# Substitutions in a minibinder against CheW

The target was chemotaxis protein CheW from Methanomicrobiales.

Target sequence: MHDVVEFALGKENYALDIEYAREIVEMMPITPIPRAPHYLKGIINLRGEITNILDINQMLGISASTEFGGKKIIILSPEACGGENIGIIVDDVYSVIQIHEADIEHLGDSITELSGYIKGILQVSGRGLTEKKDEKNLLIWIDIYRLLSDLLGE

Starting binder: NPYVSKEEYLEAKELYKKRKGEFEAYVEANKKNPEEYKEFDAEQYEKAVAYVQAKYEYREARRIYLKQLQ

Predicted complex (target, then binder):
Amino acid sequence: MHDVVEFALGKENYALDIEYAREIVEMMPITPIPRAPHYLKGIINLRGEITNILDINQMLGISASTEFGGKKIIILSPEACGGENIGIIVDDVYSVIQIHEADIEHLGDSITELSGYIKGILQVSGRGLTEKKDEKNLLIWIDIYRLLSDLLGE
Amino acid sequence: NPYVSKEEYLEAKELYKKRKGEFEAYVEANKKNPEEYKEFDAEQYEKAVAYVQAKYEYREARRIYLKQLQ
């Protein structure tokens, strides 16, 4: 049994384990860093603390989004990123959902190196505030810890 | 094919330490009531930018240098 945060990024819906999410905030102006790698969008001041804002689209094989394209920032817990204050830009956040082993579909042979950050596919009914009871929702369950470790060279 | 010399790696590391120290010293010297501290002043932003820039330059240099040792 796992609790996950459901969010949208690009054309797909994703999930990450709840223990890696500290809070969700609305998009706000991001201060850019000169000559930063493309995945570092910049920094924000979150209640007096610097938070590094990352774009993880390329790690997931998604076309690069425009700057300030997403509507939400998921602020990650220290466990996800070695104690750093990191947030990721996502298009939207829907809900926290509980998943069971029966909800998990393993991709097995379909996984590529970029999709090596995918723990599985979740088949869930409904989502967040806009649930449609008869539709299947497929969530791509990501390993945010491994993704960030590789992205940041840890 | 990126390449980072040992000297460039160590320079990036030292610059990162310096910028981090400058940022933290500024924050400590200019502490305000935590309940009222909501915005960076312009100098704090400048130092934060320099610190984070140096951090990611060091991170990239370290990644490249360590990969070369493999």
């Amino acid at each position: 049994m796992h609790d996950v945060v459901e969010f949208a990024l690009g054309k797909e819906n994703y999930a990450l384990d709840i223990e890696y999410a500290r809070e969700i905030v609305e998009m706000m102006p991001i201060t850019p860093i000169p000559r930063a790698p493309h995945y570092l969008k910049g920094i924000i001041n979150l209640r007096g603390e610097i938070t590094n804002i990352l774009d993880i689209n390329q790690m997931l094989g998604i076309s690069a989004s425009t700057e300030f394209g997403g509507k939400k920032i998921i602020i990650l817990s220290p466990e996800a990123c070695g104690g750093e204050n990191i947030g990721i830009i996502v298009d939207d956040v829907y809900s926290v959902i509980q998943i069971h082993e029966a909800d998990i579909e393993h991709l097995g042979d379909s996984i590529t190196e970029l999709s090596g950050y995918i723990k599985g596919i979740l088949q869930v009914s409904g989502r967040g505030l806009t649930e449609k009871k008869d539709e299947k929702n497929l969530l791509i369950w990501i390993d945010i810890y491994r993704l960030l470790s590789d992205l940041l060279g840890e | 094919n990126p390449y980072v010399s040992k000297e460039e790696y160590l320079e990036a590391k030292e610059l990162y330490k310096k910028r981090k120290g400058e940022f933290e010293a500024y924050v400590e010297a200019n502490k305000k009531n935590p309940e009222e501290y909501k915005e960076f002043d312009a100098e704090q932003y400048e130092k934060a930018v320099a610190y984070v820039q140096a951090k990611y330059e060091y991170r990239e240099a370290r990644r490249i240098y360590l990969k070369q040792l493999q």

All structures and binding changes described here were predicted by computation, and none was observed experimentally.

## R59K and L66E

Binder Arg59, in helix 2, formed salt bridges with target Glu84 and Glu154 and rested against Leu152; binder Leu66 had no lasting contact. The mutant's affinity was estimated to be close to that of the parent, which was kept. Lys59 preserved the salt bridges, perhaps explaining the tolerance, although the Leu152 contact and binder Lys55's hydrogen bond to target Asn52 disappeared.

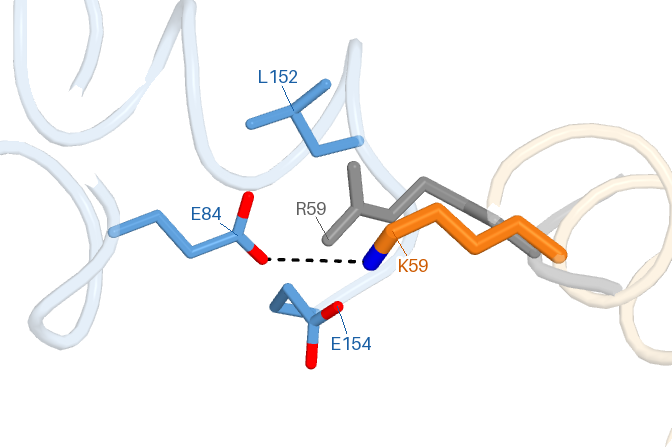
R59K beside target Glu84, Leu152 and Glu154, with the old side chain gray, the new one orange and target residues blue. Here and below, any dashes link polar atoms that lie close in one sampled model; the description keeps to bonds found in a majority of the models.

## Y45S and A48V

In helix 2, binder Tyr45 lay against target Thr31, and binder Ala48 against target Ile50. The pair pushed predicted binding downward and was dropped. Ser45 lost contact, while Val48 added target Ile43. Binder Phe23 left Ile50, suggesting that the bulkier valine disturbed neighboring packing.

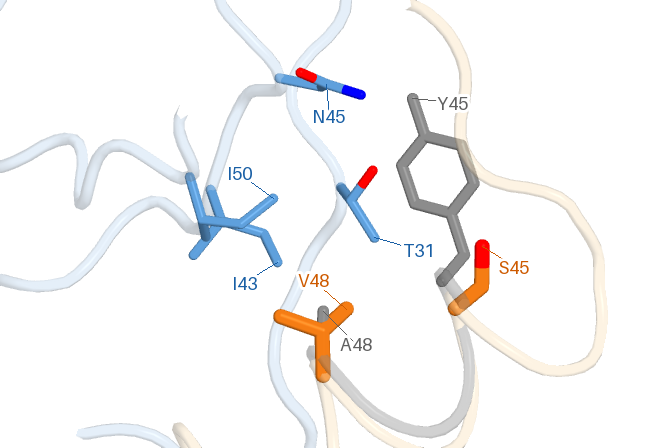
Y45S and A48V with target Thr31, Ile43, Asn45 and Ile50.

## Y37N and R59E

Binder loop residue Tyr37 grazed target Arg47 and Gly48, while Arg59 paired with the target glutamates. The modeled complex suggested that these substitutions greatly loosened binding, and the parent stayed. No reliable binding arrangement emerged. Repulsion between Glu59 and target Glu84 and Glu154 was plausible, but Y37N could also have contributed.

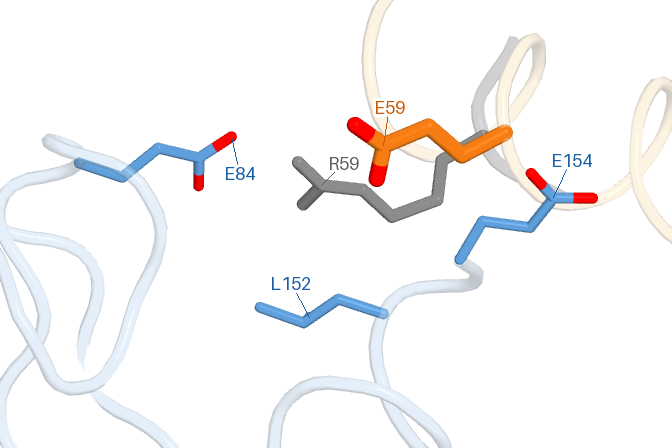
R59E with target Glu84, Leu152 and Glu154.

## Y56W and R63K

Binder Tyr56, in helix 2, sat among target Pro37, Tyr39, Leu40 and Asn52, hydrogen-bonding to the last; binder Arg63 brushed target Gly153. The mutant was predicted to be a better binder and became the parent.

Trp56 kept those interactions and reached target Leu54 and Leu152. Lys63 met Gly153 and hydrogen-bonded to the backbone of target Asp150 and Leu151. Binder Tyr51 gained contact with target Ile50, and binder Glu60 with target Pro37 and Tyr39. Fuller coverage of a hydrophobic patch and new hydrogen bonds probably outweighed the lost links from Lys55 to target Asn52 and from Arg59 to target Glu154.

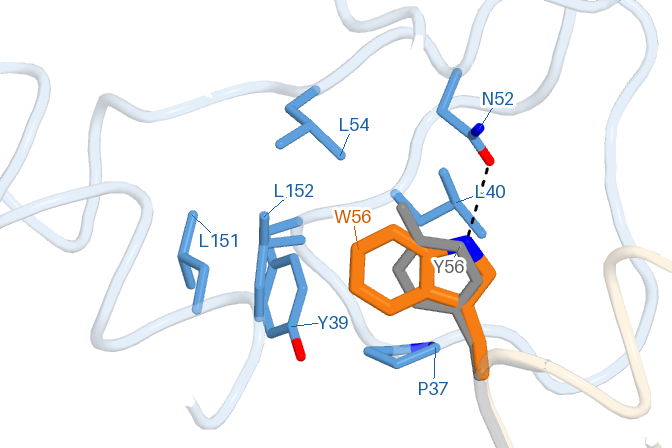
Y56W among target Pro37, Tyr39, Leu40, Asn52, Leu54, Leu151 and Leu152.

## K38M and Y51F

Binder loop residue Lys38 made a backbone hydrogen bond to target Asn45, and Tyr51 leaned on target Ile50. With these substitutions, binding was expected to stay about the same, so neither was retained. Both interactions survived, and Met38 added contact with target Arg47. The hydroxyl of Tyr51 seemed dispensable.

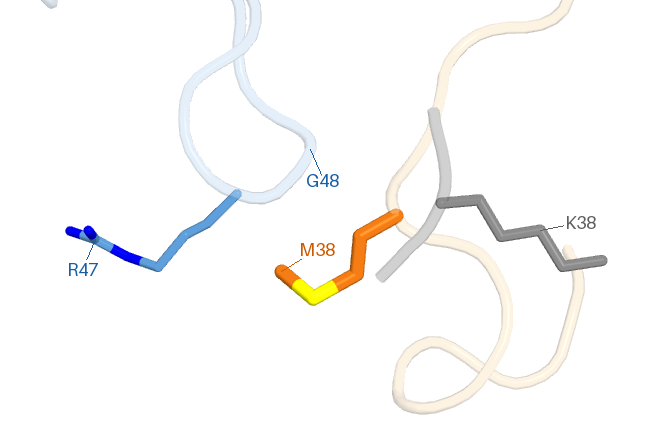
K38M near target Arg47 and Gly48.

## K38Q and E57F

The binder was changed at Lys38, backbone-bonded to target Asn45, and at Glu57 in helix 2, which formed a salt bridge with target Arg35. Enhanced binding was predicted, and both substitutions were carried forward. Gln38 kept the backbone bond, whereas Phe57 found no steady partner. These contacts did not explain the gain.

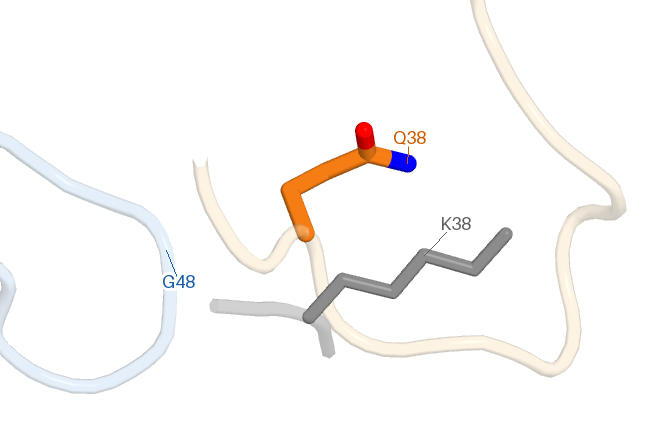
K38Q near target Gly48.

## F40M and K55R

Binder loop residue Phe40 covered target Asn45, Gly48 and Ile50; Lys55, in helix 2, paired with target Glu84. The mutant's affinity was estimated to be lower than the parent's, and it was discarded. Arg55 preserved the salt bridge, but Met40 lost Gly48. A flexible chain may have covered this surface less well than a flat ring.

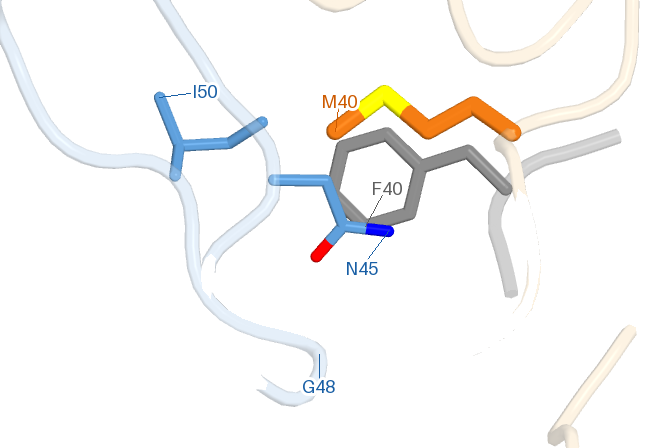
F40M with target Asn45, Gly48 and Ile50.

## Q38L and V49F

Binder Gln38 held the backbone bond to target Asn45, and Val49, in helix 2, touched target Ile33. The substitutions drove predicted binding sharply downward and were rejected. Leu38 kept the bond, and Phe49 added target Thr31 and Ile43. The ring may have been too bulky, though the contacts alone did not explain the loss.

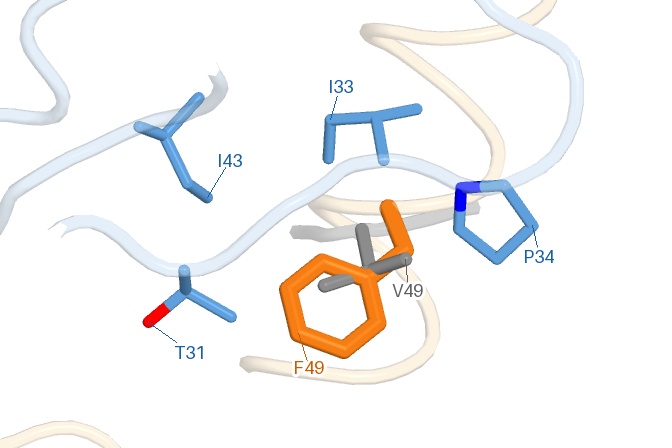
V49F with target Thr31, Ile33, Pro34 and Ile43.

## F40W and R59L

Binder Phe40 lay over target Asn45, Gly48 and Ile50, while Arg59 paired with target Glu84 and both touched Leu152 and hydrogen-bonded to its backbone. The modeled complex suggested essentially unchanged binding, and the parent remained. Trp40 traded target Gly48 for Glu49; Leu59 only skimmed Leu152. Either the Arg59 salt bridge was dispensable or the larger ring compensated.

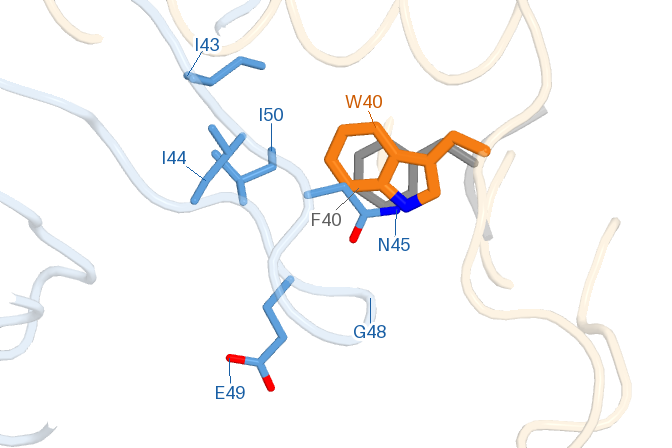
F40W with target Ile43, Ile44, Asn45, Gly48, Glu49 and Ile50.

## F40Y and Q53I

Binder Phe40 covered the target's Ile50 patch. Binder Gln53, in helix 2, touched target Ile33 and hydrogen-bonded to the Pro34 backbone. The mutant was predicted to be a far poorer binder and was set aside. It could not be placed confidently on the target. Isoleucine cannot make glutamine's side-chain hydrogen bond, a possible cause, although the added hydroxyl of Tyr40 might also have interfered.

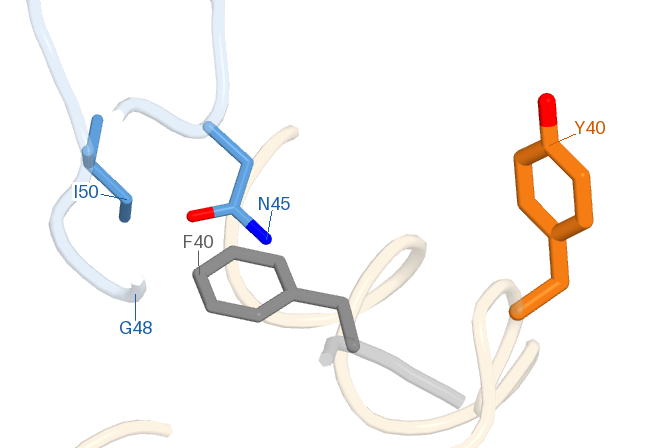
F40Y laid onto the parent's pose, with target Asn45, Gly48 and Ile50.

## A12K and Y45T

Binder Ala12, in helix 1, had no stable target contact, and Tyr45 now only grazed target Thr31 and Asn45. With these substitutions, binding was expected to improve, and the mutant became the parent. Lys12 made no steady contact, Thr45 brushed Thr31, and binder Phe57 settled against target Arg35. The benefit may have been indirect; a ring at position 45 appeared unnecessary.

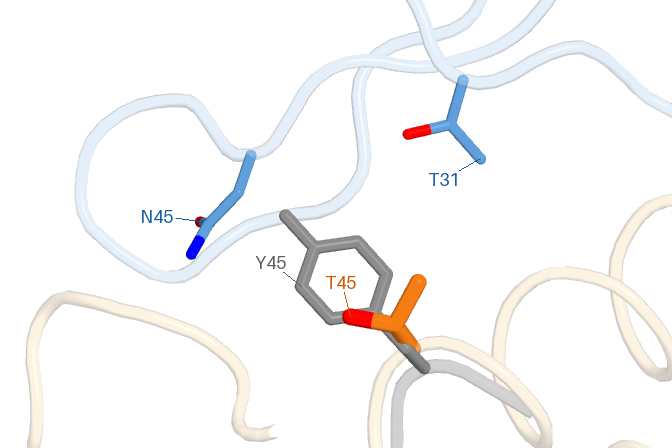
Y45T near target Thr31 and Asn45.

## K55E and R59Q

The binder was changed at Lys55 and Arg59, both salt-bridged to target Glu84, with Arg59 also holding Leu152. Severe impairment was predicted, and the parent stood. Glu55 put negative charge beside Glu84, Gln59 disengaged, and binder Glu60 and Arg62 lost their contacts. Because a neutral residue at 59 had been tolerated alongside F40W, charge reversal at 55, with no positive partner left for Glu84, was the likelier cause.

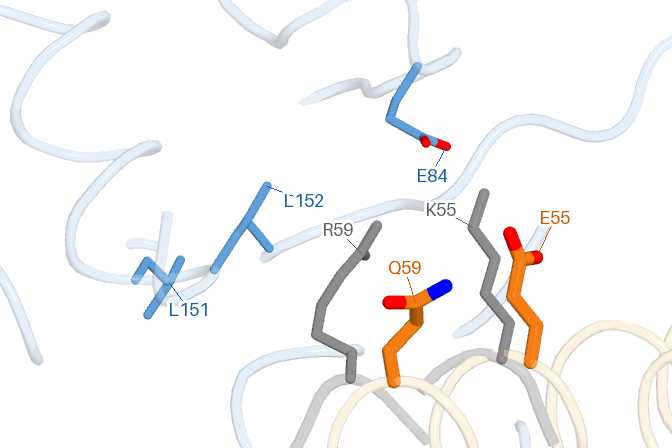
K55E and R59Q with target Glu84, Leu151 and Leu152.

## F40T and K63Y

Binder Phe40 rested on target Asn45 and Ile50; Lys63 touched target Gly153 and hydrogen-bonded to the Leu151 backbone. Estimated affinity fell far below the parent's, and the mutant was dropped. Neither replacement held a contact, and binder Gln38, Val52 and Glu60 also lost interactions. The interface probably loosened at both ends.

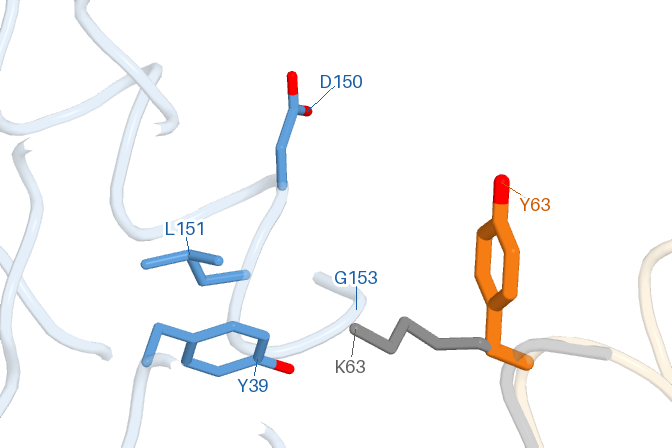
K63Y with target Tyr39, Asp150, Leu151 and Gly153.

## A48I and Y51S

Binder Ala48 and Tyr51 both lay against target Ile50. The substitutions pushed predicted binding downward and were not kept. Ile48 still touched Ile50, but Ser51 did not, and binder Phe23 and Val52 lost it too. As with A48V, extra bulk may have displaced neighbors, here compounded by the missing ring.

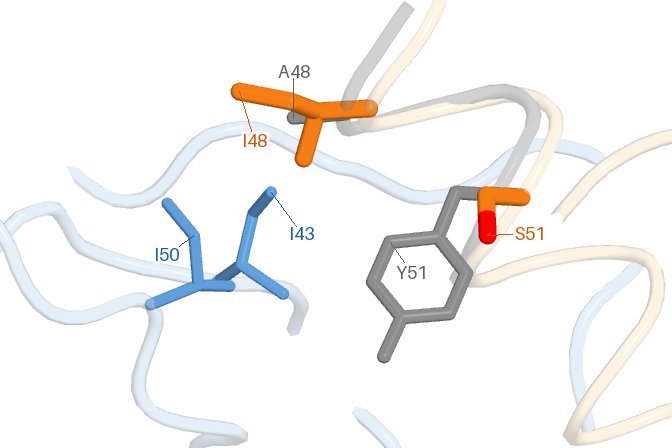
A48I and Y51S with target Ile43 and Ile50.

## F23S and E39S

Binder Phe23 reached from helix 1 to target Ile50, while binder loop residue Glu39 skimmed target Asn45. The modeled complex suggested much looser binding, so the parent was retained. Ser39 still skimmed Asn45, but Ser23 scarcely reached Ile50, and binder Val52 lost it. Erosion of this hydrophobic cluster probably outweighed a new hydrogen bond from Lys63 to the target Asp150 backbone.

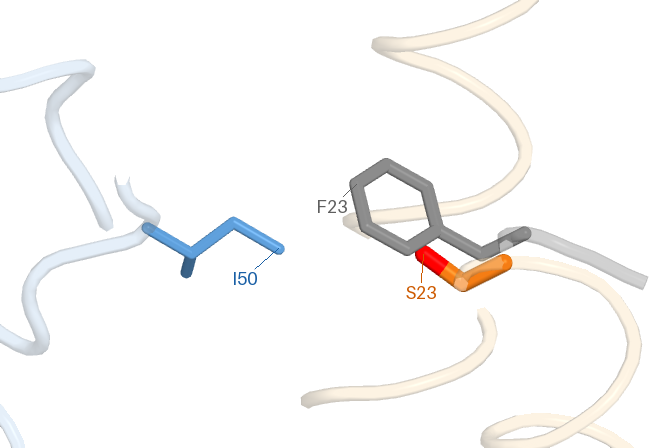
F23S beside target Ile50.

## K6E and Q44M

Neither binder Lys6, in helix 1, nor Gln44, in helix 2, had a persistent target contact. The mutant was predicted to be a better binder than the parent and replaced it. Neither new residue engaged the target steadily, so direct contacts offered no explanation.

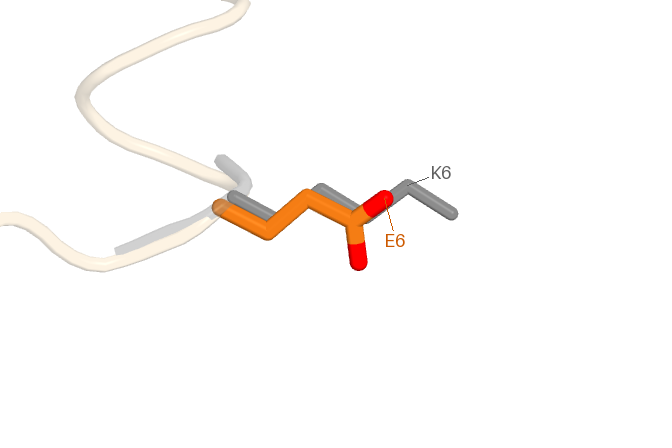
K6E, with no target residue close enough to be drawn.

## What the predictions favor against CheW

The best design carried K6E, A12K, K38Q, Q44M, Y45T, Y56W, E57F and R63K, and was predicted to bind far better than the starting binder.

Final binder: NPYVSEEEYLEKKELYKKRKGEFEAYVEANKKNPEEYQEFDAEMTEKAVAYVQAKWFYREARKIYLKQLQ

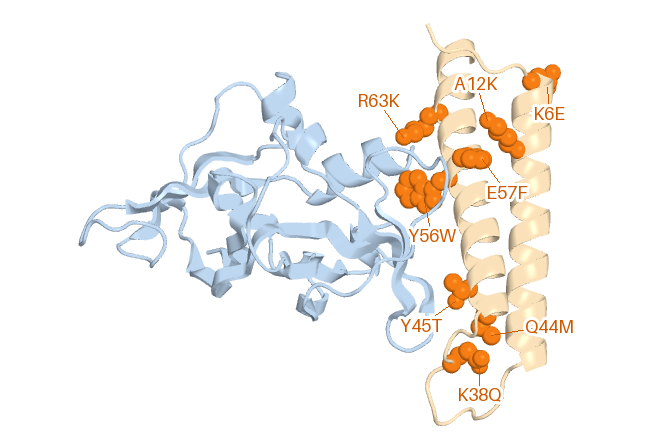
The final complex, with the target pale blue, the binder pale orange and side chains differing from the start as orange spheres.

Because substitutions came in pairs, individual preferences remain inferences. The predictions favored a hydrophobic enclosure for target Ile50: rings at binder positions 23, 40 and 51, a small Ala48, and Val52. Against target Ile33, they favored compact Val49 and Gln53, which also hydrogen-bonded to the Pro34 backbone. Trp56 suited the patch spanning target Pro37, Leu40, Leu54 and Leu152.

Around these patches, they favored positive charge facing target Glu84, particularly Lys55, with position 59 more forgiving. Binder Glu60 engaged target Tyr39, while Arg62 and Lys63 supplied hydrogen bonds to the backbone near the target's C-terminus. They disfavored acidic residues near Glu84, added bulk at binder positions 48 and 49, and small polar replacements for the rings around Ile50.